# An antibody against a mixed surface of HisH

A surface that mixes hydrophobic and charged side chains poses a chemical problem: a binder must cover the first without leaving the second short of water or polar partners. Here the target is HisH, a subunit of bacterial imidazole glycerol phosphate synthase, and the binder is an antibody Fv. Every structure and effect described is predicted, and none is measured.

Target: MNSVSPPIGILRYNAGNIGSVQRALARLDIPVQVIETPDQLQDVSGLIFPGAGAANAAMRDLRERGLIESIRSFQKPFLGLCLGMQLLFDFSEEGTTECLGILKGKVKSLPENVIRPHMGWNRLSTGGYAYFVHSYICEPDDPGVITQTVQYGSPICAGVRQKNFFGVQWHPEKSAEAGDQFLLSFAQLCK

Starting design: VH: EVKLEESGGGLVQPGGSMKLSCAASGFTFNNYAMNWVRQSPEKGLEWVAEIVNPGDKEAIYYAESVKERFTILRDDSKSSVYLQMNSLRAEDTGIYYCSRTDPGDIFGNRNPMDVWGAGTTVTVSS VL: DIQMTQSPTSLSASVGETVTITCRTSENIGIFLTWYQQKQGKSPQVLVYNADNLADGVPSRFSGSGSGTQYSLKINSLQPEDFGTYYCQHYFDNTSTFGGGTKLEIK

A model of the two together, with the target as the first chain:
């Protein structure tokens, strides 16, 4: 017999495309609910914030939906993907944006000595390959929050965790078996 | 076989200094967070310090009771972790264990301290 | 600053009984809690991690439960080798605080 768990929420931001993340979770039989308002947060076992697009537009949309303080105070597992990881920090150079401030640190452009964007498959410090597409990188103040790195000119932060907040720079929904295993492992935290 | 072996304990006067060592073998030392945990009859187990080096950057954490008096160090080339203890007090008396924390899954879910040494005894007394 | 409160501080029970040890936390730590067993004269060993996952080689008479701020370790059909001290520990943040311990004595 299968047990029933509350769904994992997927935060919707601006006109961004959450469909790839929804399809990946559906293939894995992970129940999901789209979250647009703070009231919906009580009904979920955890949150995923998928991200693409500009930091300033995403933060504006979160503010307009009244979600900022609800995210900051969220006590169940939270996973930011790509832009969603970056918004966990204090500040992003992208659009000169003040972000959620959950993790101390800044988001800056990739160094000039590498091609921007970092696009394609690359090897994680934890083993396996993941799909990247980004032009900005997270620089945590406390390196103890870093869970994964990737080599792209130099070691770049590819994953973070502080308390119940997790983030990865790569796209699990586009990373084949490694991405599937990652999403399944996150769902285990949301029980 | 994964092993941790502490050494360097003994008797020391209040205000004195002591350095503990922990030698590790049987695993890829660089991948793990290393800890010191002490034990006394009055307080039971008490975490003391942790050191981890993600992405060639060092992260170090201390219990408030030992902050600014103790220094944790690691030497990856020798698979060893150390605890320099200064300004020792009677309440620092106890058994000092070295332990490792598996860095965990790809979330950095810091797994429990899965391997412990046998401990080395520190006695702070005149 | 996460406080860990274990109860009871000590417990006596007979072989074959079922006992439960509890751990309360001052704030929500989710599933990030471990139970250790320490037998006399030995270093601690993991029994249960992530609140309810039994570590390899641990007998099935041990089980963990709970989430949020309240957790339990249950020992069914107590055996003579189960005496010792039990500790809970969180790993929710960087401080890795332990509970005060529960001494289990077998009659």
């Amino acid at each position: 017999m299968n047990s029933v768990s509350p769904p994992i929420g997927i935060l919707r931001y601006n006109a961004g495309n959450i469909g790839s993340v929804q399809r990946a979770l559906a293939r894995l039989d992970i129940p999901v609910q789209v979250i647009e308002t703070p009231d919906q947060l009580q009904d979920v076992s955890g949150l995923i914030f998928p991200g693409a697009g500009a930091a300033n537009a995403a933060m504006r949309d979160l503010r307009e939906r009244g979600l900022i303080e609800s995210i900051r105070s969220f006590q169940k597992p939270f996973l930011g993907l790509c832009l969603g990881m970056q918004l966990l920090f204090d500040f992003s150079e992208e659009g000169t944006t003040e972000c959620l401030g959950i993790l101390k640190g800044k988001v800056k452009s990739l160094p000039e000595n590498v091609i921007r964007p970092h696009m394609g498959w690359n090897r994680l410090s934890t083993g396996g390959y993941a799909y990247f597409v980004h032009s900005y990188i997270c620089e945590p103040d406390d390196p103890g929050v870093i869970t994964q790195t990737v080599q792209y000119g130099s070691p770049i932060c590819a994953g973070v965790r502080q308390k119940n907040f997790f983030g990865v720079q790569w796209h699990p929904e586009k990373s084949a078996e490694a991405g599937d295993q990652f999403l399944l492992s996150f769902a285990q935290l949301c029980k | 076989e994964v092993k941790l072996e502490e050494s360097g304990g003994g008797l020391v006067q209040p205000g004195g200094s002591m350095k503990l060592s922990c030698a590790a073998s049987g695993f890829t030392f660089n991948n793990y967070a290393m800890n010191w945990v002490r034990q006394s009859p009055e307080k039971g187990l008490e975490w003391v310090a942790e050191i981890v080096n993600p992405g060639d950057k060092e992260a170090i954490y201390y219990a408030e009771s030992v902050k600014e008096r103790f220094t944790i160090l690691r030497d990856d080339s020798k698979s060893s972790v150390y605890l320099q203890m200064n300004s020792l007090r009677a309440e620092d008396t106890g058994i000092y264990y070295c332990s490792r924390t598996d860095p965990g899954d790809i979330f950095g879910n810091r797994n429990p301290m899965d391997v412990w040494g046998a401990g080395t005894t520190v006695t702070v007394s005149s | 600053d996460i406080q860990m409160t274990q109860s009871p501080t000590s417990l006596s029970a007979s072989v074959g009984e079922t006992v439960t040890i509890t751990c309360r936390t001052s704030e929500n730590i989710g599933i990030f809690l471990t139970w250790y067993q320490q037998k006399q004269g030995k270093s601690p060993q993991v029994l249960v991690y992530n609140a309810d996952n039994l570590a390899d080689g641990v007998p099935s008479r041990f089980s963990g439960s709970g989430s949020g701020t309240q957790y339990s370790l249950k020992i069914n059909s107590l055996q003579p080798e189960d005496f010792g001290t039990y500790y809970c520990q969180h790993y929710f943040d960087n401080t890795s605080t332990f509970g005060g311990g529960t001494k289990l004595e077998i009659k």

Numbering is sequential along each chain. Binder residues are marked heavy or light, and unmarked residues belong to the target.

## The helical patch and its neighbours

The first mutant, with glutamate in place of heavy Ala59 and methionine in place of heavy Phe107, is likely a large setback. In the starting design, heavy Ala59 in CDR-H2 rests against Pro143. Heavy Phe107 in CDR-H3 fills a mostly hydrophobic patch formed by Phe166 and the helix bearing Phe182, Ser185, Phe186 and Leu189. The mutant cannot be placed reliably, so neither edit can be singled out.

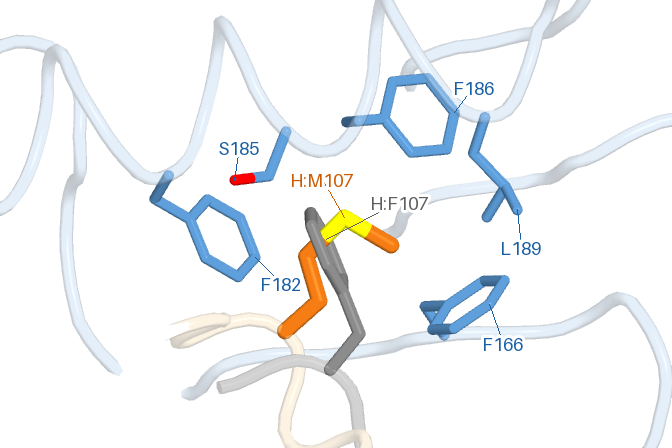
Methionine in place of heavy Phe107 near Phe166, Phe182, Phe186 and Leu189, with the old side chain gray, the new one orange and target residues blue. Throughout, dashed lines are the polar contacts of just the one model drawn; the discussion ignores those that don't recur across predictions.

Leucines in place of light Phe32 and light Tyr91 likely make a much looser binder than the starting design. Light Phe32 in CDR-L1 lies across Arg161, Phe166 and Leu189, while light Tyr91 only grazes Arg161. No dependable binding arrangement emerges. An aromatic face can suit both arginine and hydrophobic neighbours, which leucine may do less well.

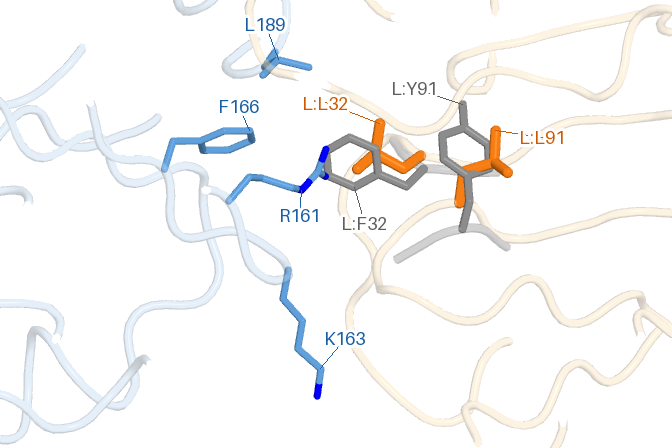
Leucines in place of light Phe32 and light Tyr91, near Arg161, Lys163, Phe166 and Leu189.

With glutamine in place of heavy Ala59 and leucine in place of heavy Phe107, the binder is predicted to hold the target far less firmly. Its position is again uncertain. Both mutants at these positions put a longer polar side chain beside Pro143, so crowding there is as plausible as a poor fit in the helical patch.

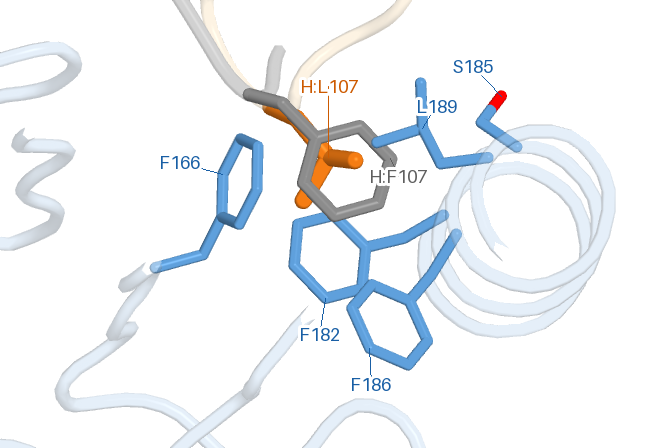
Leucine in place of heavy Phe107, near Phe166, Phe182, Phe186 and Leu189.

Carrying aspartate in place of heavy Ile106 and leucine in place of light Phe92, the modelled complex appears less stable than the starting one. The aspartate stays against Phe182 and adds a hydrogen bond to Thr126. The leucine, in CDR-L3, keeps Lys163 but loses Asn164 and the backbone hydrogen bond to Arg161. New polar contacts, including a salt bridge from light Glu27 to Lys163, evidently do not compensate.

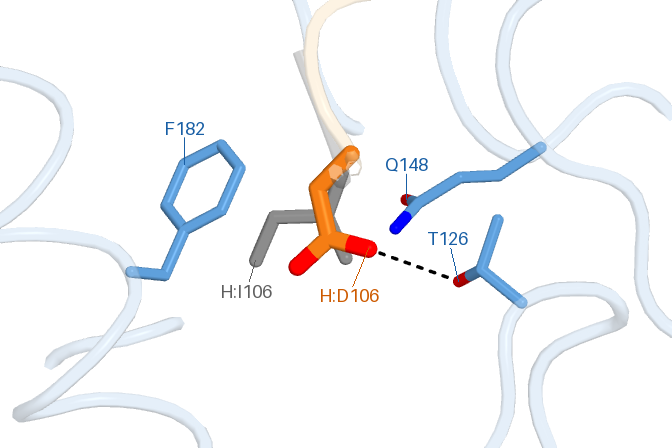
Aspartate in place of heavy Ile106, near Thr126, Gln148 and Phe182.

Threonine in place of heavy Phe107, with tyrosine in place of light Asn94, is likely a severe setback. The asparagine only brushes Asp142, and the mutant's placement is unresolved. Threonine is probably too short and polar for the helical patch, though the tyrosine may also interfere.

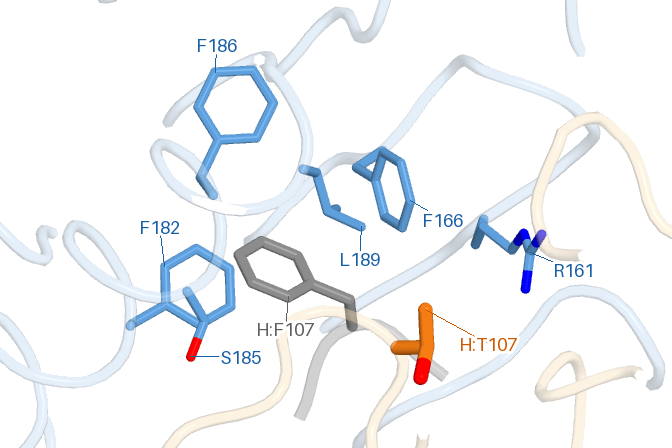
Threonine in place of heavy Phe107, near Phe166, Phe182, Phe186 and Leu189.

## The flanking loops and the centre

Valine in place of heavy Pro54 and phenylalanine in place of light Gly30 likely make a tighter binder. The valine keeps the proline's contacts with Pro143 and Ile146. Where glycine made no lasting contact, the ring reaches Pro77, Asn164 and Leu189, and heavy Tyr61 gains a hydrogen bond to the Gly144 backbone. The added coverage plausibly helps, and both edits pass into the best design so far.

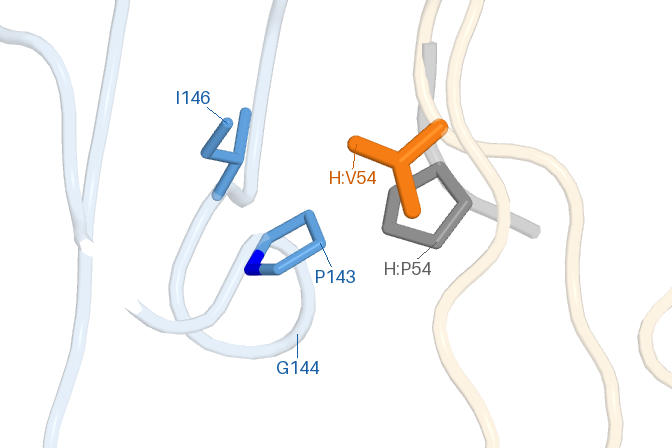
Valine in place of heavy Pro54, near Pro143, Gly144 and Ile146.

The next mutant has proline in place of heavy Gly108, tyrosine in place of heavy Arg110, lysine in place of light Glu27 and arginine in place of light Phe32. It is expected to hold the target far less firmly than the best design so far. The original heavy residues only skim Thr147 and Gly144, but light Glu27 pairs with Lys163 and light Phe32 covers Arg161. No reliable arrangement is found, and the new positive charges may be repelled by this basic surface.

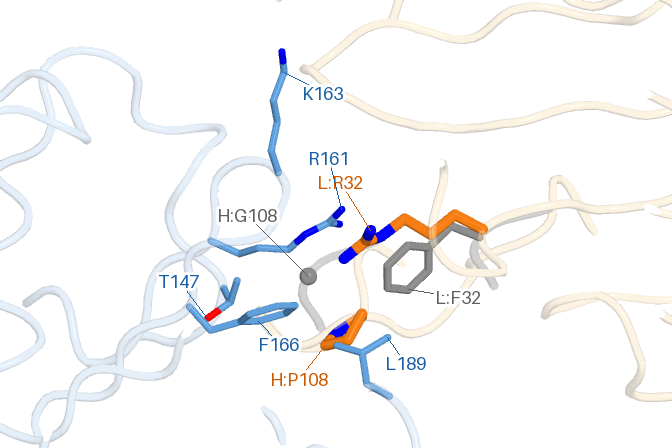
Arginine in place of light Phe32 and proline in place of heavy Gly108, laid onto the earlier design's pose near Thr147, Arg161, Phe166 and Leu189.

Carrying lysine in place of light Phe32 and methionine in place of light Phe92, the predicted complex appears much less stable. Both rings lay against Arg161, and without them the binder has no well-defined position. Flexible side chains, one positively charged, probably make a poor substitute.

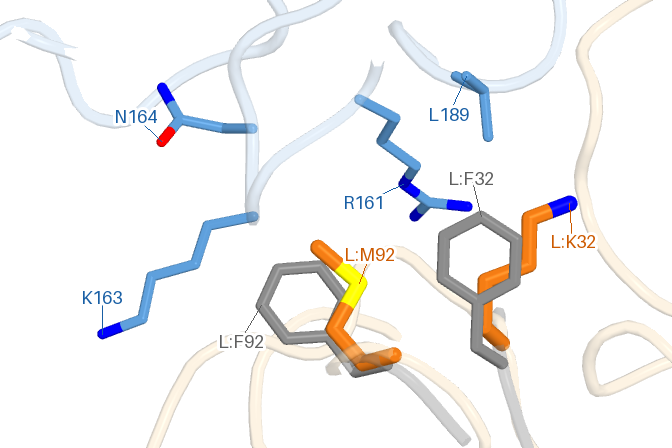
Lysine in place of light Phe32 and methionine in place of light Phe92, near Arg161, Lys163, Asn164 and Leu189.

Proline in place of heavy Asp56, with tyrosine in place of light Phe30, is likely a large setback. The proline still meets Pro155, but neighbouring heavy Lys57 loses Pro143. The tyrosine keeps Pro77 and trades Asn164 and Leu189 for Lys76. Either a stiffened CDR-H2 or the displaced ring could be responsible.

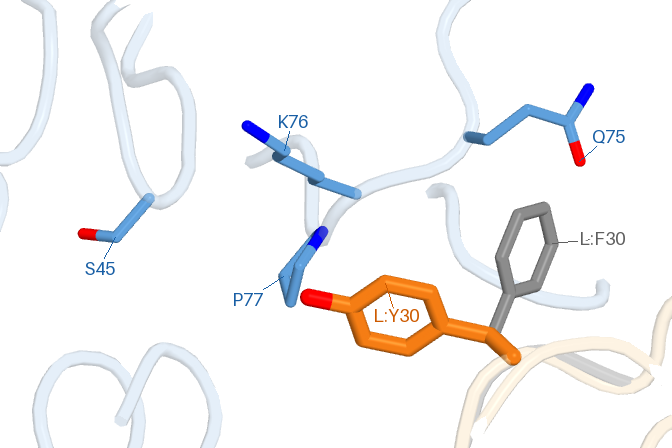
Tyrosine in place of light Phe30, with the old binder laid onto the new pose near Gln75, Lys76 and Pro77.

Methionine in place of heavy Phe107 and leucine in place of light Phe30 likely make the binder tighter. The methionine gives up a backbone hydrogen bond to Arg161 but spans the helical patch, including Phe182, which the ring no longer reached. The leucine keeps Pro77 and Asn164 while releasing Leu189, and the heavy Ile106 backbone gains a hydrogen bond to Gln148. Both edits are carried forward. Since methionine fits here, the first mutant's setback may reflect its glutamate or its different surroundings.

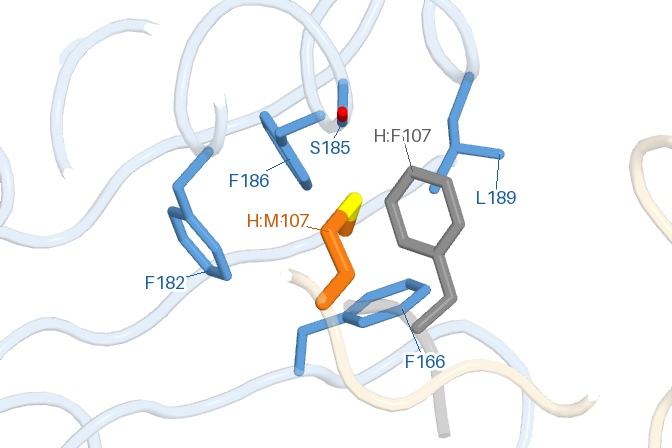
Methionine in place of heavy Phe107, with the old binder laid onto the new pose near Phe166, Phe182, Phe186 and Leu189.

## The rim and the surface around Arg161

With alanine in place of heavy Gly55, tyrosine in place of heavy Gly108, asparagine in place of light Glu27 and leucine in place of light Ile31, the binder is predicted to hold the target about as firmly. The alanine makes only glancing contact, the leucine keeps Leu189, and the tyrosine joins it there. The Lys163 salt bridge and the hydrogen bonds to Gly144 and Gln148 disappear. Gains and losses may cancel, and the edits are not kept.

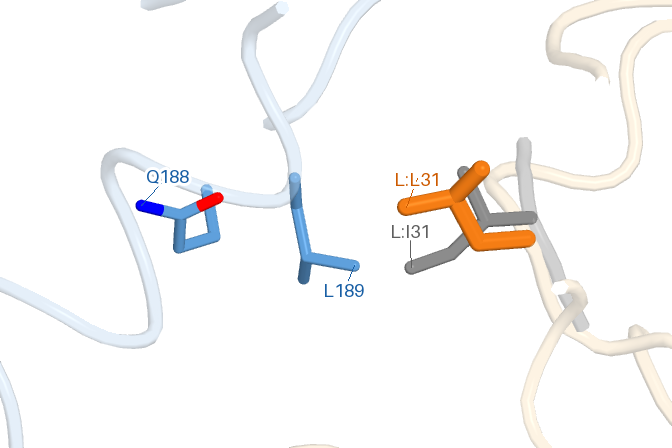
Leucine in place of light Ile31, near Gln188 and Leu189.

Carrying serine in place of heavy Asn30, tyrosine in place of heavy Pro112, aspartate in place of light Asn28 and serine in place of light Asp93, the modelled complex appears more stable. Light Ser93 settles against Lys163, which the aspartate only grazed. The other new residues make no steady target contact, and heavy Ile106 loses Phe182. The contacts do little to explain the gain, but all four edits enter the best design so far.

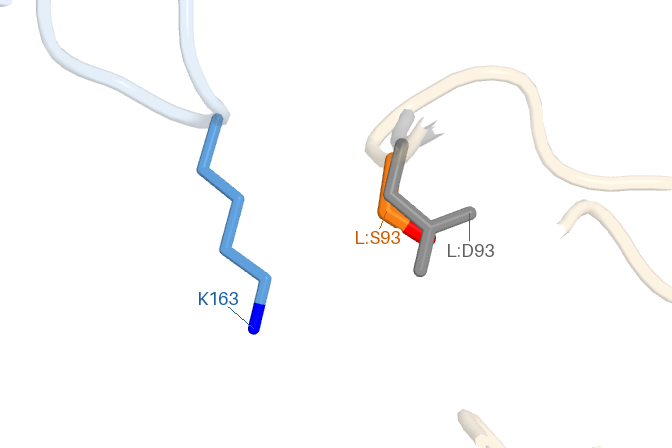
Serine in place of light Asp93, beside Lys163.

Aspartate in place of heavy Ile106, with alanine in place of light Phe32, is likely a major setback. The aspartate meets Phe182 but gives up Gln181 and the backbone bond to Gln148. The alanine loses all the ring's contacts, and the backbones of light Tyr91 and light Phe92 release Arg161. The ring may therefore help hold Arg161 where CDR-L3 can bond to it.

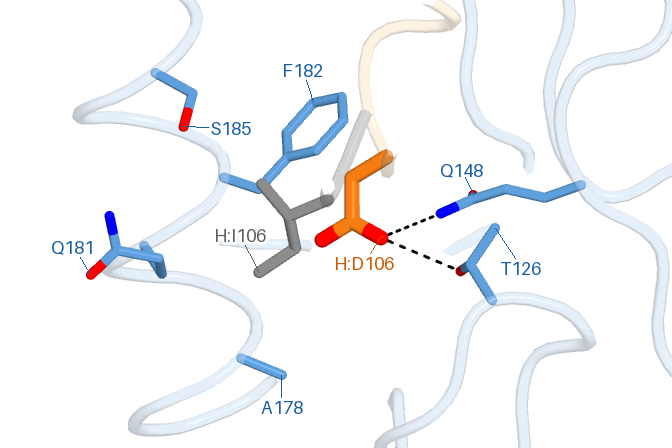
Aspartate in place of heavy Ile106, near Gln148, Gln181 and Phe182.

Valines in place of light Phe32 and light Phe92 likely make a much looser binder. The first scarcely reaches Arg161, the second loses Lys163 and Asn164, and the CDR-L3 backbone bonds to Arg161 vanish again. Valine seems too short to cover this surface.

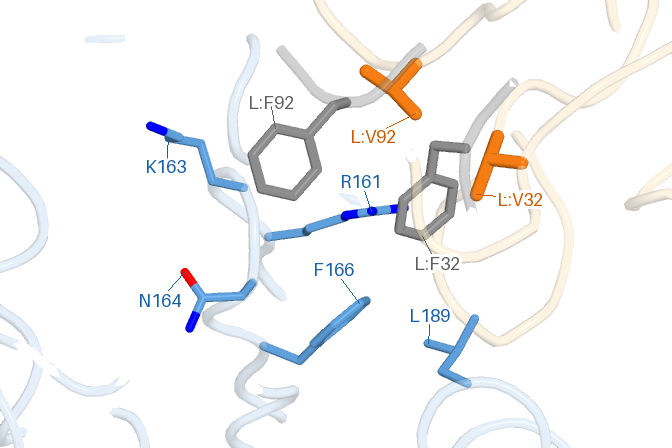
Valines in place of light Phe32 and light Phe92, near Arg161, Lys163, Asn164 and Phe166.

With asparagine in place of heavy Gly55 and aspartate in place of light Glu27, the binder is expected to hold the target about as firmly. The asparagine rests against Ile146 and Thr149, adding contact the glycine largely lacked, while the shorter acid loses Lys163. That salt bridge again seems dispensable or readily offset. Neither edit is kept.

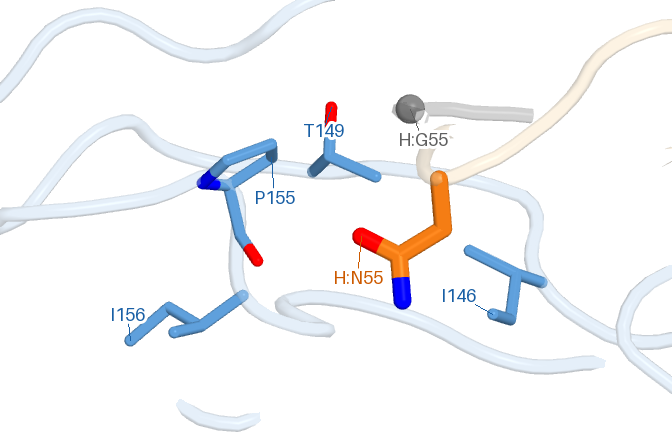
Asparagine in place of heavy Gly55, near Ile146, Thr149 and Pro155.

Carrying valine in place of heavy Ile106 and phenylalanine in place of heavy Asn109, the predicted complex appears less stable. The valine only brushes Gln148 and Gln181, losing the backbone bond. The phenylalanine exchanges a hydrogen bond to Arg161 for faint contact with it and Phe166, so the extra hydrophobic bulk seems to buy little.

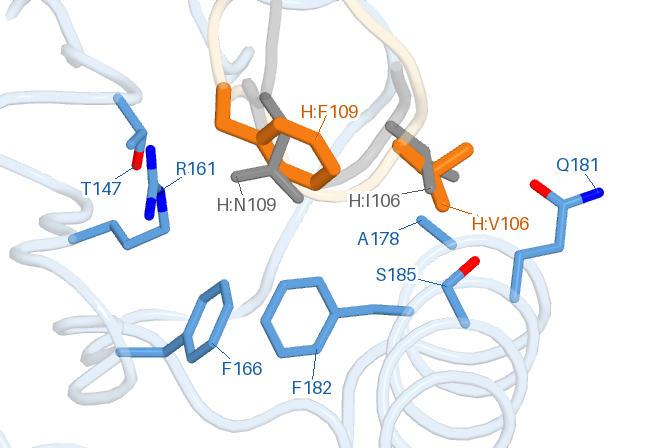
Valine in place of heavy Ile106 and phenylalanine in place of heavy Asn109, near Arg161, Phe166, Gln181 and Phe182.

## The whole interface

The best design overall carries heavy Ser30, Val54, Met107 and Tyr112, with light Asp28, Leu30 and Ser93. Its interface is modelled with confidence, and it is predicted to bind far better than the starting design.

Final design: VH: EVKLEESGGGLVQPGGSMKLSCAASGFTFSNYAMNWVRQSPEKGLEWVAEIVNVGDKEAIYYAESVKERFTILRDDSKSSVYLQMNSLRAEDTGIYYCSRTDPGDIMGNRNYMDVWGAGTTVTVSS VL: DIQMTQSPTSLSASVGETVTITCRTSEDILIFLTWYQQKQGKSPQVLVYNADNLADGVPSRFSGSGSGTQYSLKINSLQPEDFGTYYCQHYFSNTSTFGGGTKLEIK

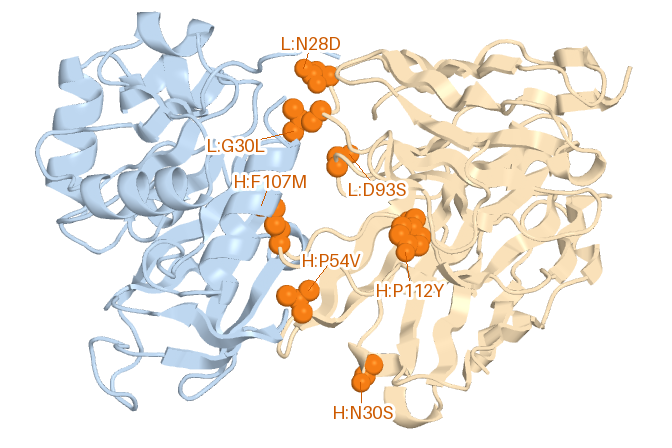
The final complex, with the target pale blue, the binder pale orange and side chains that differ from the start as orange spheres.

The predictions favor a long hydrophobic side chain, such as methionine, at heavy 107 in the helical patch, and a hydrophobic one at light 30 against Pro77. They favor phenylalanines at light 32 and light 92, with heavy Asn109 and the CDR-L3 backbone hydrogen bonding to Arg161. Around Pro143 they favor compact nonpolar residues at heavy 54 and heavy 59, with heavy Tyr61 bonding to Asp142. Isoleucine is preferred at heavy 106, whereas heavy 55 and light 27 seem more tolerant.

The predictions disfavor smaller or positively charged residues at light 32, long polar residues at heavy 59, aspartate at heavy 106 and threonine at heavy 107. Because every mutant combines edits, each of these preferences remains an inference.